User: The target is an NlpC/P60 domain-containing protein from Sphingomonadaceae.

Target sequence: MSSAERAATVVAAARALVGVRFRLHGRSAATGLDCVGLAAVALERAGHGGAVPTRYGLRLSRTAPVEQWLREAGLWPVEDAGPGDLALVRPGPMQLHLMIVVPGGFVHAHAGLGRVVEMPGGSPWPVLGWWRPGEGPA

Starting minibinder sequence: MRVRVIIFRFNLKTGELESFSAEFEVDPNRPPDDIIVALMIVETEYFPGKDPDYIYSHRVINLD

Computed backbone of the complex, before any changes:
């Protein structure tokens, strides 16, 4: 599968999850997703064979545990965003969040609205990094 | 266990009060941490970037 085909497949999987219920610690589209669950289910449906974490810690003071999870899930840091990448963002001092890059915006799990949404435009929160599925360092 | 989280901010210069709410299912064996997590998430979704011109507060209501 080419890099462009992989990106398109991740985008399609993410967009198919728009409207799925938000659930804290949610890992299933049938019962609800949080941001980690959304990333895991979208990547799995896109054919990416990464490990799904058993925990999600929103009170992280450092990025290292989330970055380790991303590497173990088979994602690699990139300098510039592309469709199908994960955005690691910091909405607050003790908070991390994951979003999926799509053309024109992001798909992410929105707790206040109670569902997965597609958000047009740029990130409302500082971006700490972009993470691309399917390739190791070359 | 179902909870309603309500977040508020009050503008010290204009006197305007804003509020938003969301409902969560929390695991009865996790309630203090999940409630704190829910408050943080909802606050940053609606009130990104704290502003010194505002006072922020919240309320949690058990719906069960």
């Amino acid at each position: 599968m080419s890099s462009a085909e992989r990106a398109a497949t991740v985008v399609a999987a993410a967009r198919a999850l728009v409207g799925v219920r938000f659930r804290l610690h949610g890992r299933s589209a049938a019962t609800g997703l949080d941001c980690v669950g959304l990333a895991a289910v979208a990547l799995e449906r896109a054919g990416h064979g990464g490990a799904v974490p058993t925990r999600y810690g929103l009170r992280l003071s450092r990025t290292a545990p989330v970055e380790q999870w991303l590497r173990e899930a088979g994602l690699w840091p990139v300098e510039d965003a592309g469709p199908g990448d994960l955005a690691l963002v910091r909405p607050g001092p003790m908070q991390l969040h994951l979003m999926i890059v799509v053309p024109g915006g992001f798909v992410h799990a929105h707790a206040g609205l109670g569902r997965v949404v597609e958000m047009p435009g740029g990130s409302p929160w500082p971006v700490l990094g972009w993470w691309r599925p399917g390739e190791g360092p070359a | 266990m179902r909870v309603r989280v309500i977040i508020f901010r009050f503008n010290l210069k204009t006197g305007e009060l804003e509020s938003f709410s969301a409902e969560f299912e929390v695991d009865p064996n996790r309630p203090p941490d999940d409630i704190i997590v829910a408050l943080m998430i909802v606050e940053t979704e609606y009130f990104p970037g704290k502003d010194p011109d505002y006072i922020y507060s919240h309320r949690v209501i058990n719906l069960d």

All structures and binding outcomes here are computed predictions that only experiments could confirm. How does the first design, I41N+T44S+E45G, fare?

Model: It is a far poorer predicted binder than the starting sequence, which remains the template. In the binder's helix, Ile41 rests against target Leu58 and Ala111, and Thr44 hydrogen-bonds to target Gln95. Binder Glu45 hydrogen-bonds to target His110 and the backbone of Ala111 and Gly112. The variant cannot be placed reliably on the target. Glycine has no side chain to make the glutamate's bonds, a likely cost, though the other replacements may contribute.

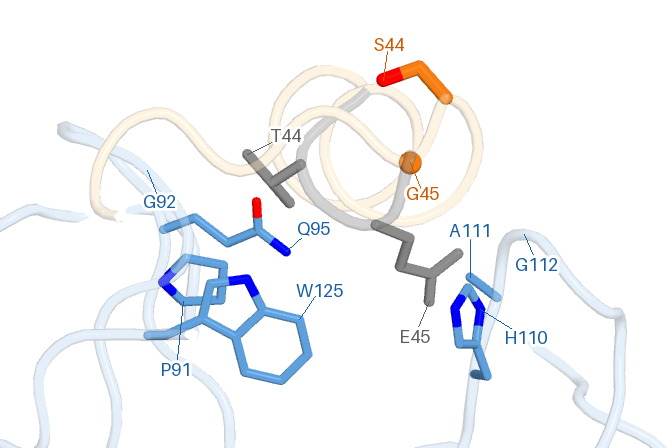
E45G and T44S near target Gln95, His110, Ala111 and Gly112, with old side chains in gray, new ones in orange and target residues in blue. The close-ups each come from a single predicted structure, whose polar contacts are dashed; some don't hold up in repeat predictions, and the text doesn't count them.

User: What about R30T+V42L?

Model: This design is a better predicted binder and becomes the template. Arg30, in a binder loop, hydrogen-bonds to target His25, whereas Thr30 makes no lasting contact. In the binder's helix, Val42 grazes target Ala111 and Gly112, and Leu42 grazes only Gly112. These contacts do not explain the gain, but the arginine's bond appears dispensable.

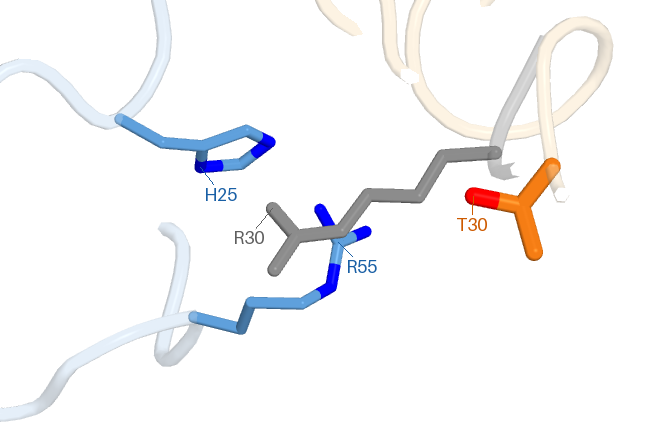
R30T beside target His25 and Arg55.

User: What does A22N+D27E+E45M do?

Model: It gives a much poorer predicted binder, with no dependable pose. Binder Ala22, on the second strand, lies against target Gly112, while binder Asp27 sits in a loop without steady contact. Methionine at binder position 45 has roughly glutamate's reach but lacks its carboxylate, so it probably cannot keep the hydrogen bonds around target His110.

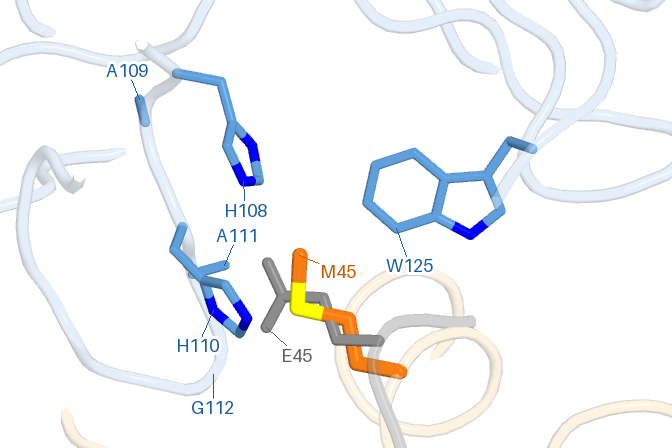
E45M with target His110, Ala111, Gly112 and Trp125.

User: And P32E+E45V+Y46F?

Model: The result is a far poorer predicted binder whose placement is uncertain. Binder Pro32 has no regular target partner, and binder Tyr46 leans on target Gly112. Phenylalanine keeps that ring, whereas valine at 45 is short and nonpolar. Losing Glu45 is therefore the likeliest cause, though it is not isolated.

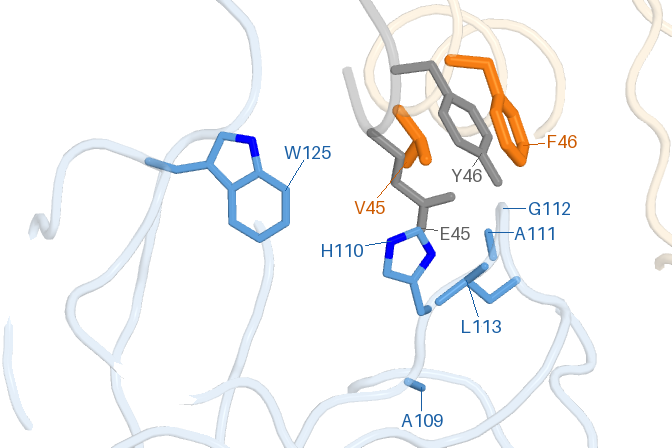
E45V and Y46F near target His110, Gly112 and Leu113.

User: How does A22D+D33E+E45F compare?

Model: It too is a much poorer predicted binder, and no clear pose emerges. Binder Asp33 only brushes target Arg59 in the template. The other replacements put a charge where binder Ala22 meets target Gly112, and a bulky ring where binder Glu45 makes hydrogen bonds. Either could spoil the fit.

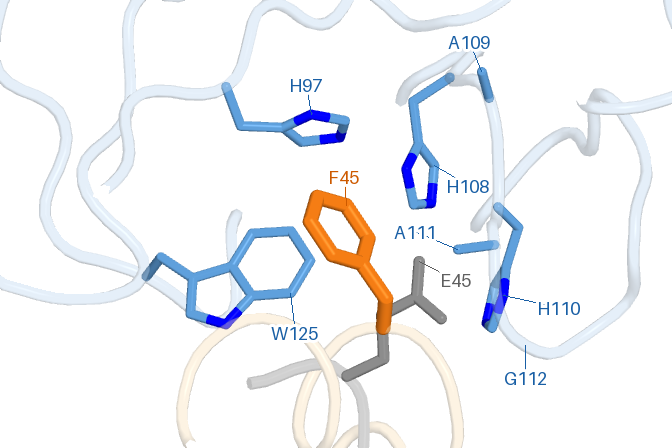
E45F among target His97, His110, Ala111 and Trp125.

User: What happens with T30N+I41M+T44S?

Model: This is a better predicted binder, and all three replacements enter the template. Binder Ile41 only skims target Leu24, Gln95 and Ala111 in the previous template, but Met41 settles against Phe22, Leu24 and Ala111. Its longer, flexible side chain plausibly reaches this hydrophobic patch more easily.

Binder Ser44 packs less than threonine but retains the hydrogen bond to target Gln95 and the backbone bond to Trp125. Binder Met40 gains a backbone hydrogen bond to target Gln95, while binder Asn30 stays out of contact. Met41 is an appealing explanation, but the credit belongs to the set.

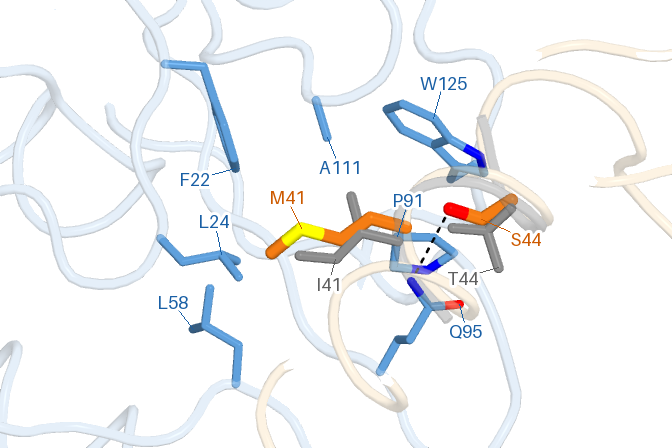
T44S and I41M with target Phe22, Leu24, Gln95, Ala111 and Trp125.

User: What comes of I36E+M40I+M41K?

Model: A far poorer predicted binder, which cannot be docked with confidence. In the template, binder Ile36 and Met40 lie against target Arg59, with Met40 also meeting Gln95. Lysine at binder position 41 would bring a charge to the target's Phe22 and Leu24, which is probably unfavorable, although the other replacements also alter contacting side chains.

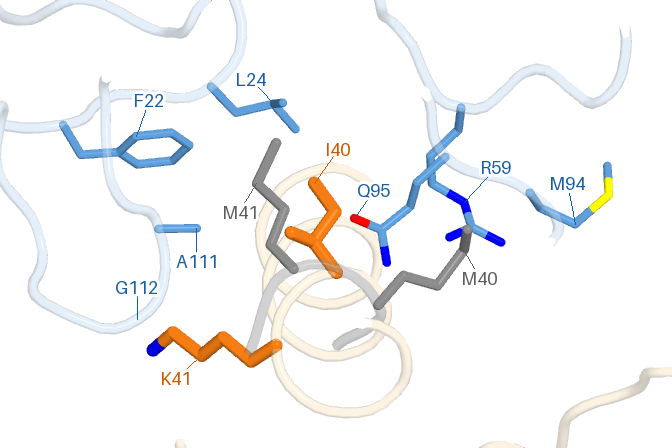
M41K and M40I near target Phe22, Leu24, Arg59 and Gln95.

User: And A22E+M40I+M41I?

Model: Again the design is a much poorer predicted binder without a reliable pose. Both binder methionines become shorter, branched isoleucines, which may fall short of their target partners. Glutamate may also crowd the spot where binder Ala22 meets target Gly112. Earlier templates accommodate Ile41, so that replacement alone is a doubtful explanation.

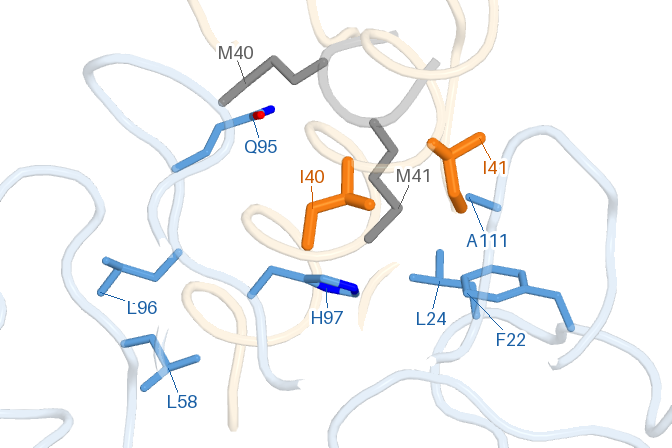
M41I and M40I beside target Phe22, Leu24, Gln95 and Ala111.

User: How about F24Y+D34E+L42N?

Model: Compared with the template, it is a far poorer predicted binder, and its pose is unresolved. Binder Phe24, on the second strand, shares the target's hydrophobic patch with Met41, and an added hydroxyl may fit badly there. In the helix, binder Asp34 touches target Leu24 and hydrogen-bonds to His25, a geometry the longer glutamate could upset. Binder Leu42 has only glancing contacts. These effects cannot be separated.

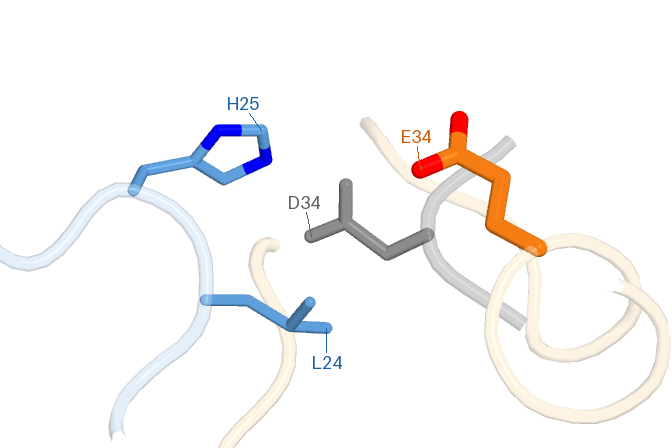
D34E laid onto the earlier design's pose, beside target Leu24 and His25.

User: What does I7V+M40L change?

Model: It is about as good a predicted binder as the template, which stays. Binder position 7, on the first strand, has no steady target contact with either side chain. Binder Leu40 gives up methionine's contact with target Arg59 but keeps the packing and backbone bond to Gln95. That suggests leucine can do the essential work here.

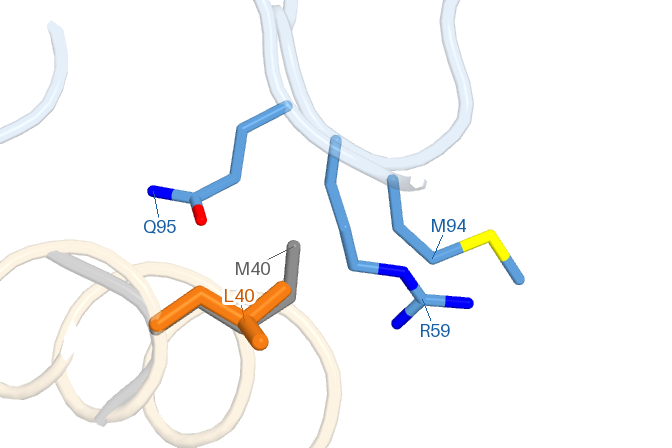
M40L with target Arg59, Met94 and Gln95.

User: And N29D+V37E?

Model: This is a comparable predicted binder, so neither replacement is kept. Binder loop position 29 remains off the interface. In the helix, Val37 contacts target Arg59, whereas Glu37 lies against target Leu24. The salt bridge from binder Glu25 to target Arg23 also disappears. These shifts may be minor or may offset one another.

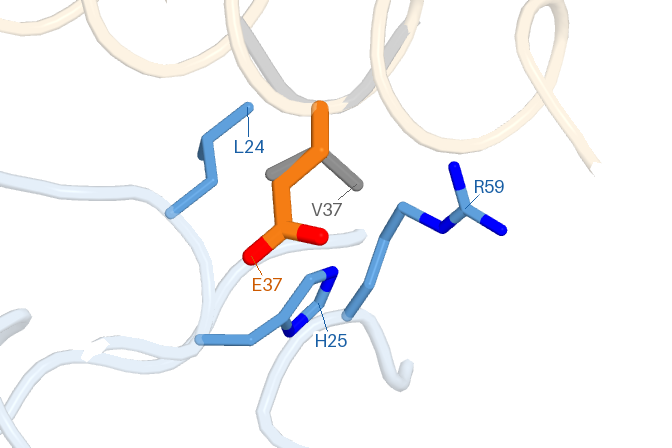
V37E near target Leu24, His25 and Arg59.

User: How does S21G+V26A+E45D turn out?

Model: It is a far poorer predicted binder. Binder Asp45 still hydrogen-bonds to target His110 and the backbone of Ala111 and Gly112, but no longer packs against Ala111. Binder positions 21 and 26 lose faint contacts with target Gly112 and Leu24, respectively. Binder Glu25 loses its salt bridge, while Tyr46 gains a bond to the target's Gly112 backbone.

Such modest changes hardly explain so large a drop. The shorter aspartate may strain the fit, or glycine and alanine may destabilize the binder's second strand.

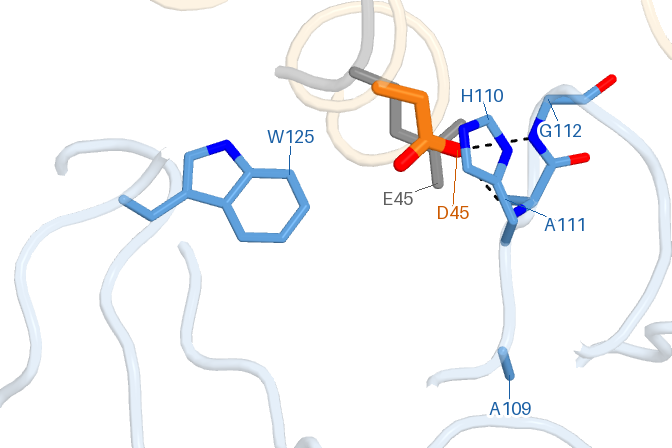
E45D with target His110, Ala111 and Gly112.

User: What about E25S+D34E+Y46F?

Model: That makes a much poorer predicted binder, with no trustworthy pose. Serine cannot form binder Glu25's salt bridge to target Arg23, and Phe46 drops the hydroxyl from the ring beside target Gly112. N29D+V37E loses the same bridge without an overall penalty, so suspicion falls more on D34E, beside target His25, or on Y46F. Both appear in other poorer designs, but never alone.

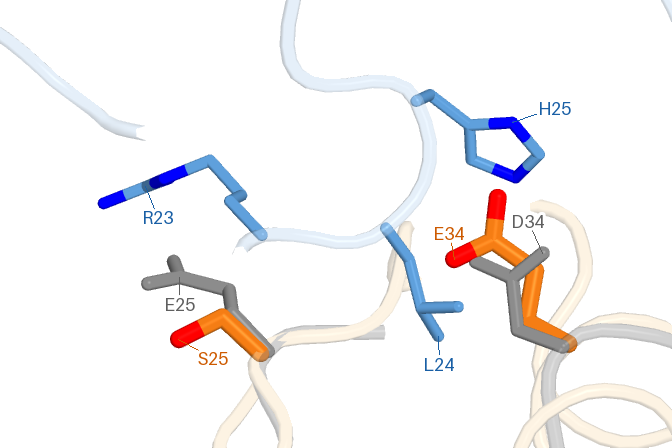
D34E and E25S laid onto the earlier design's pose, near target Arg23, Leu24 and His25.

User: What is the outcome of V37S+S44G+E45R?

Model: A far poorer predicted binder results, and its position on the target is unclear. Arginine puts a long, positive side chain where binder Glu45 bonds to the target's His110 region. Glycine removes binder Ser44's hydroxyl near target Gln95 and may loosen the helix. Serine offers less nonpolar surface than binder Val37 to target Arg59. Any of these could contribute.

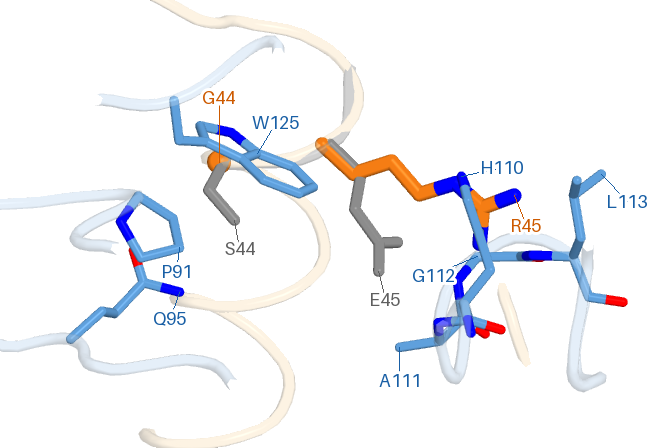
E45R and S44G laid onto the earlier design's pose, with target Gln95, His110 and Trp125.

User: And S44T+E45I?

Model: This pair yields a much poorer predicted binder, lacking a credible pose. Threonine at binder position 44 bonds to target Gln95 and Trp125 in earlier templates, which points toward E45I. Isoleucine's side chain cannot hydrogen-bond to target His110 or the neighboring backbone, and hydrophobic bulk seems to be no substitute.

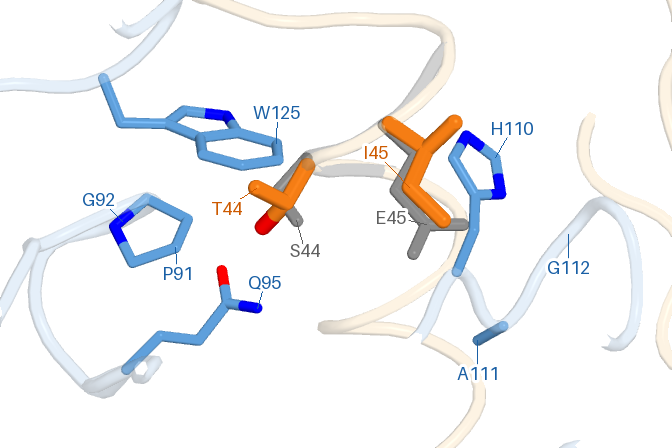
E45I and S44T laid onto the earlier design's pose, near target Gln95, His110 and Gly112.

User: How does E25P+S44E do?

Model: It is a far poorer predicted binder, with no settled placement. Binder Ser44 sits against target Pro91, near Gln95 and Trp125, where a larger, charged side chain may be hard to accommodate. Proline at binder position 25 removes the bridge to target Arg23 and lacks a backbone NH, so it could also distort the strand.

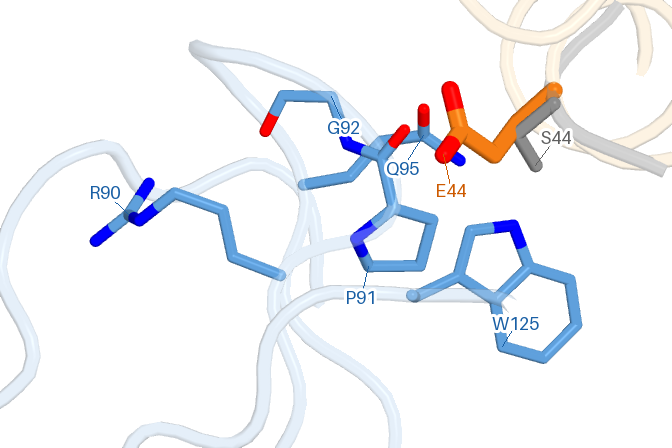
S44E laid onto the earlier design's pose, among target Pro91, Gln95 and Trp125.

User: What happens with I7V+P32R+V37E?

Model: The design is a better predicted binder and becomes the template. Binder Glu37 keeps valine's packing against target Arg59, adds a salt bridge to it and touches target Leu24. The gain comes despite a nearby like charge, the target's Asp34, and the loss of binder Glu25's salt bridge.

Binder positions 7 and 32 have no persistent target contact before or after. The new charge pair plausibly helps, but V37E alongside N29D gives neither that bridge nor a gain, so its value seems to depend on the accompanying replacements.

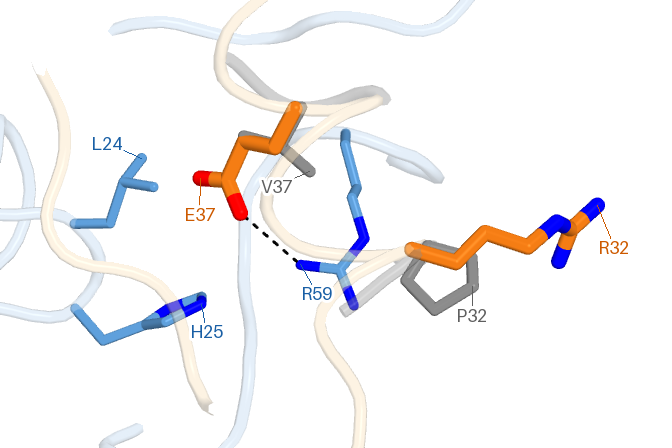
V37E and P32R with target Leu24, His25 and Arg59.

User: And F24M+E25W+S44W?

Model: This one is a poorer predicted binder, so the template stands. Binder Met24 keeps phenylalanine's contact with target Leu24 but loses Phe22 and Ala111. Binder Trp25 lies more fully against target Arg23. Binder Trp44 spreads over target Pro91, Gln95, His97 and Trp125, keeping the backbone bond to Trp125 but losing serine's bond to Gln95.

Elsewhere, binder Leu42 gains packing against target Ala111 and Gly112, while binder Glu37 loses packing against Arg59 and binder Met40 loses its bond to Gln95. The added bulk apparently does not repay the lost interactions.

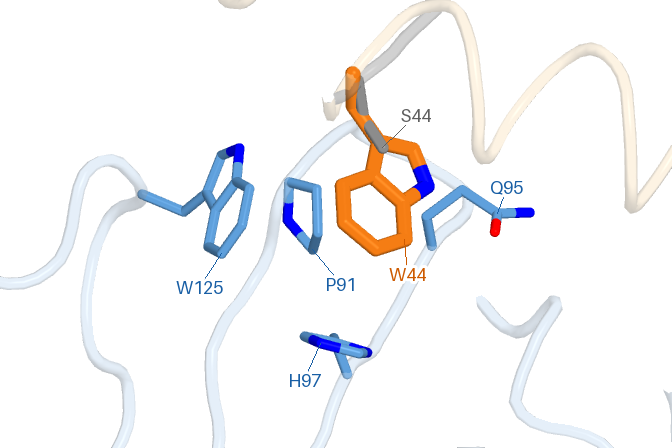
S44W among target Pro91, Gln95, His97 and Trp125.

User: Which design is best overall, and what does this target want from a binder?

Model: The best carries I7V+R30N+P32R+V37E+I41M+V42L+T44S relative to the start, and is a far better predicted binder with a confidently modelled interface.

Final sequence: MRVRVIVFRFNLKTGELESFSAEFEVDPNNPRDDIIEALMMLESEYFPGKDPDYIYSHRVINLD

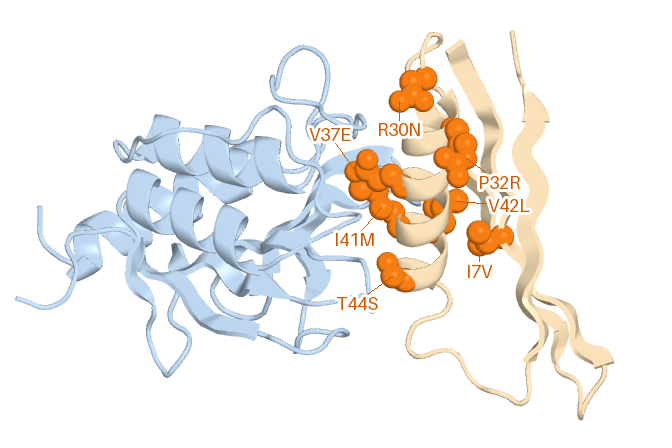
The whole final complex, with the target in pale blue, the binder in pale orange and side chains that differ from the start as orange spheres.

The predictions favor glutamate at binder position 45, bonding to target His110 and the backbone of Ala111 and Gly112. Every design replacing it, even with aspartate, is a far poorer predicted binder, although each carries other replacements too. They also favor nonpolar Phe24 and Met41 on the binder to cover target Phe22, Leu24 and Ala111.

Along the binder's helix, the preferred pattern is a small hydroxyl-bearing residue at 44 and methionine or leucine at 40, both meeting target Gln95. Binder Asp33 and Glu37 form salt bridges with target Arg59, and binder Asp34 bonds to target His25. The binder's small Ala22 and aromatic Tyr46 rest against target Gly112.

As far as combined replacements can show, the predictions argue against charge at binder positions 22 and 41, large side chains at 44, lengthening Asp34, and glycine or proline in the second strand.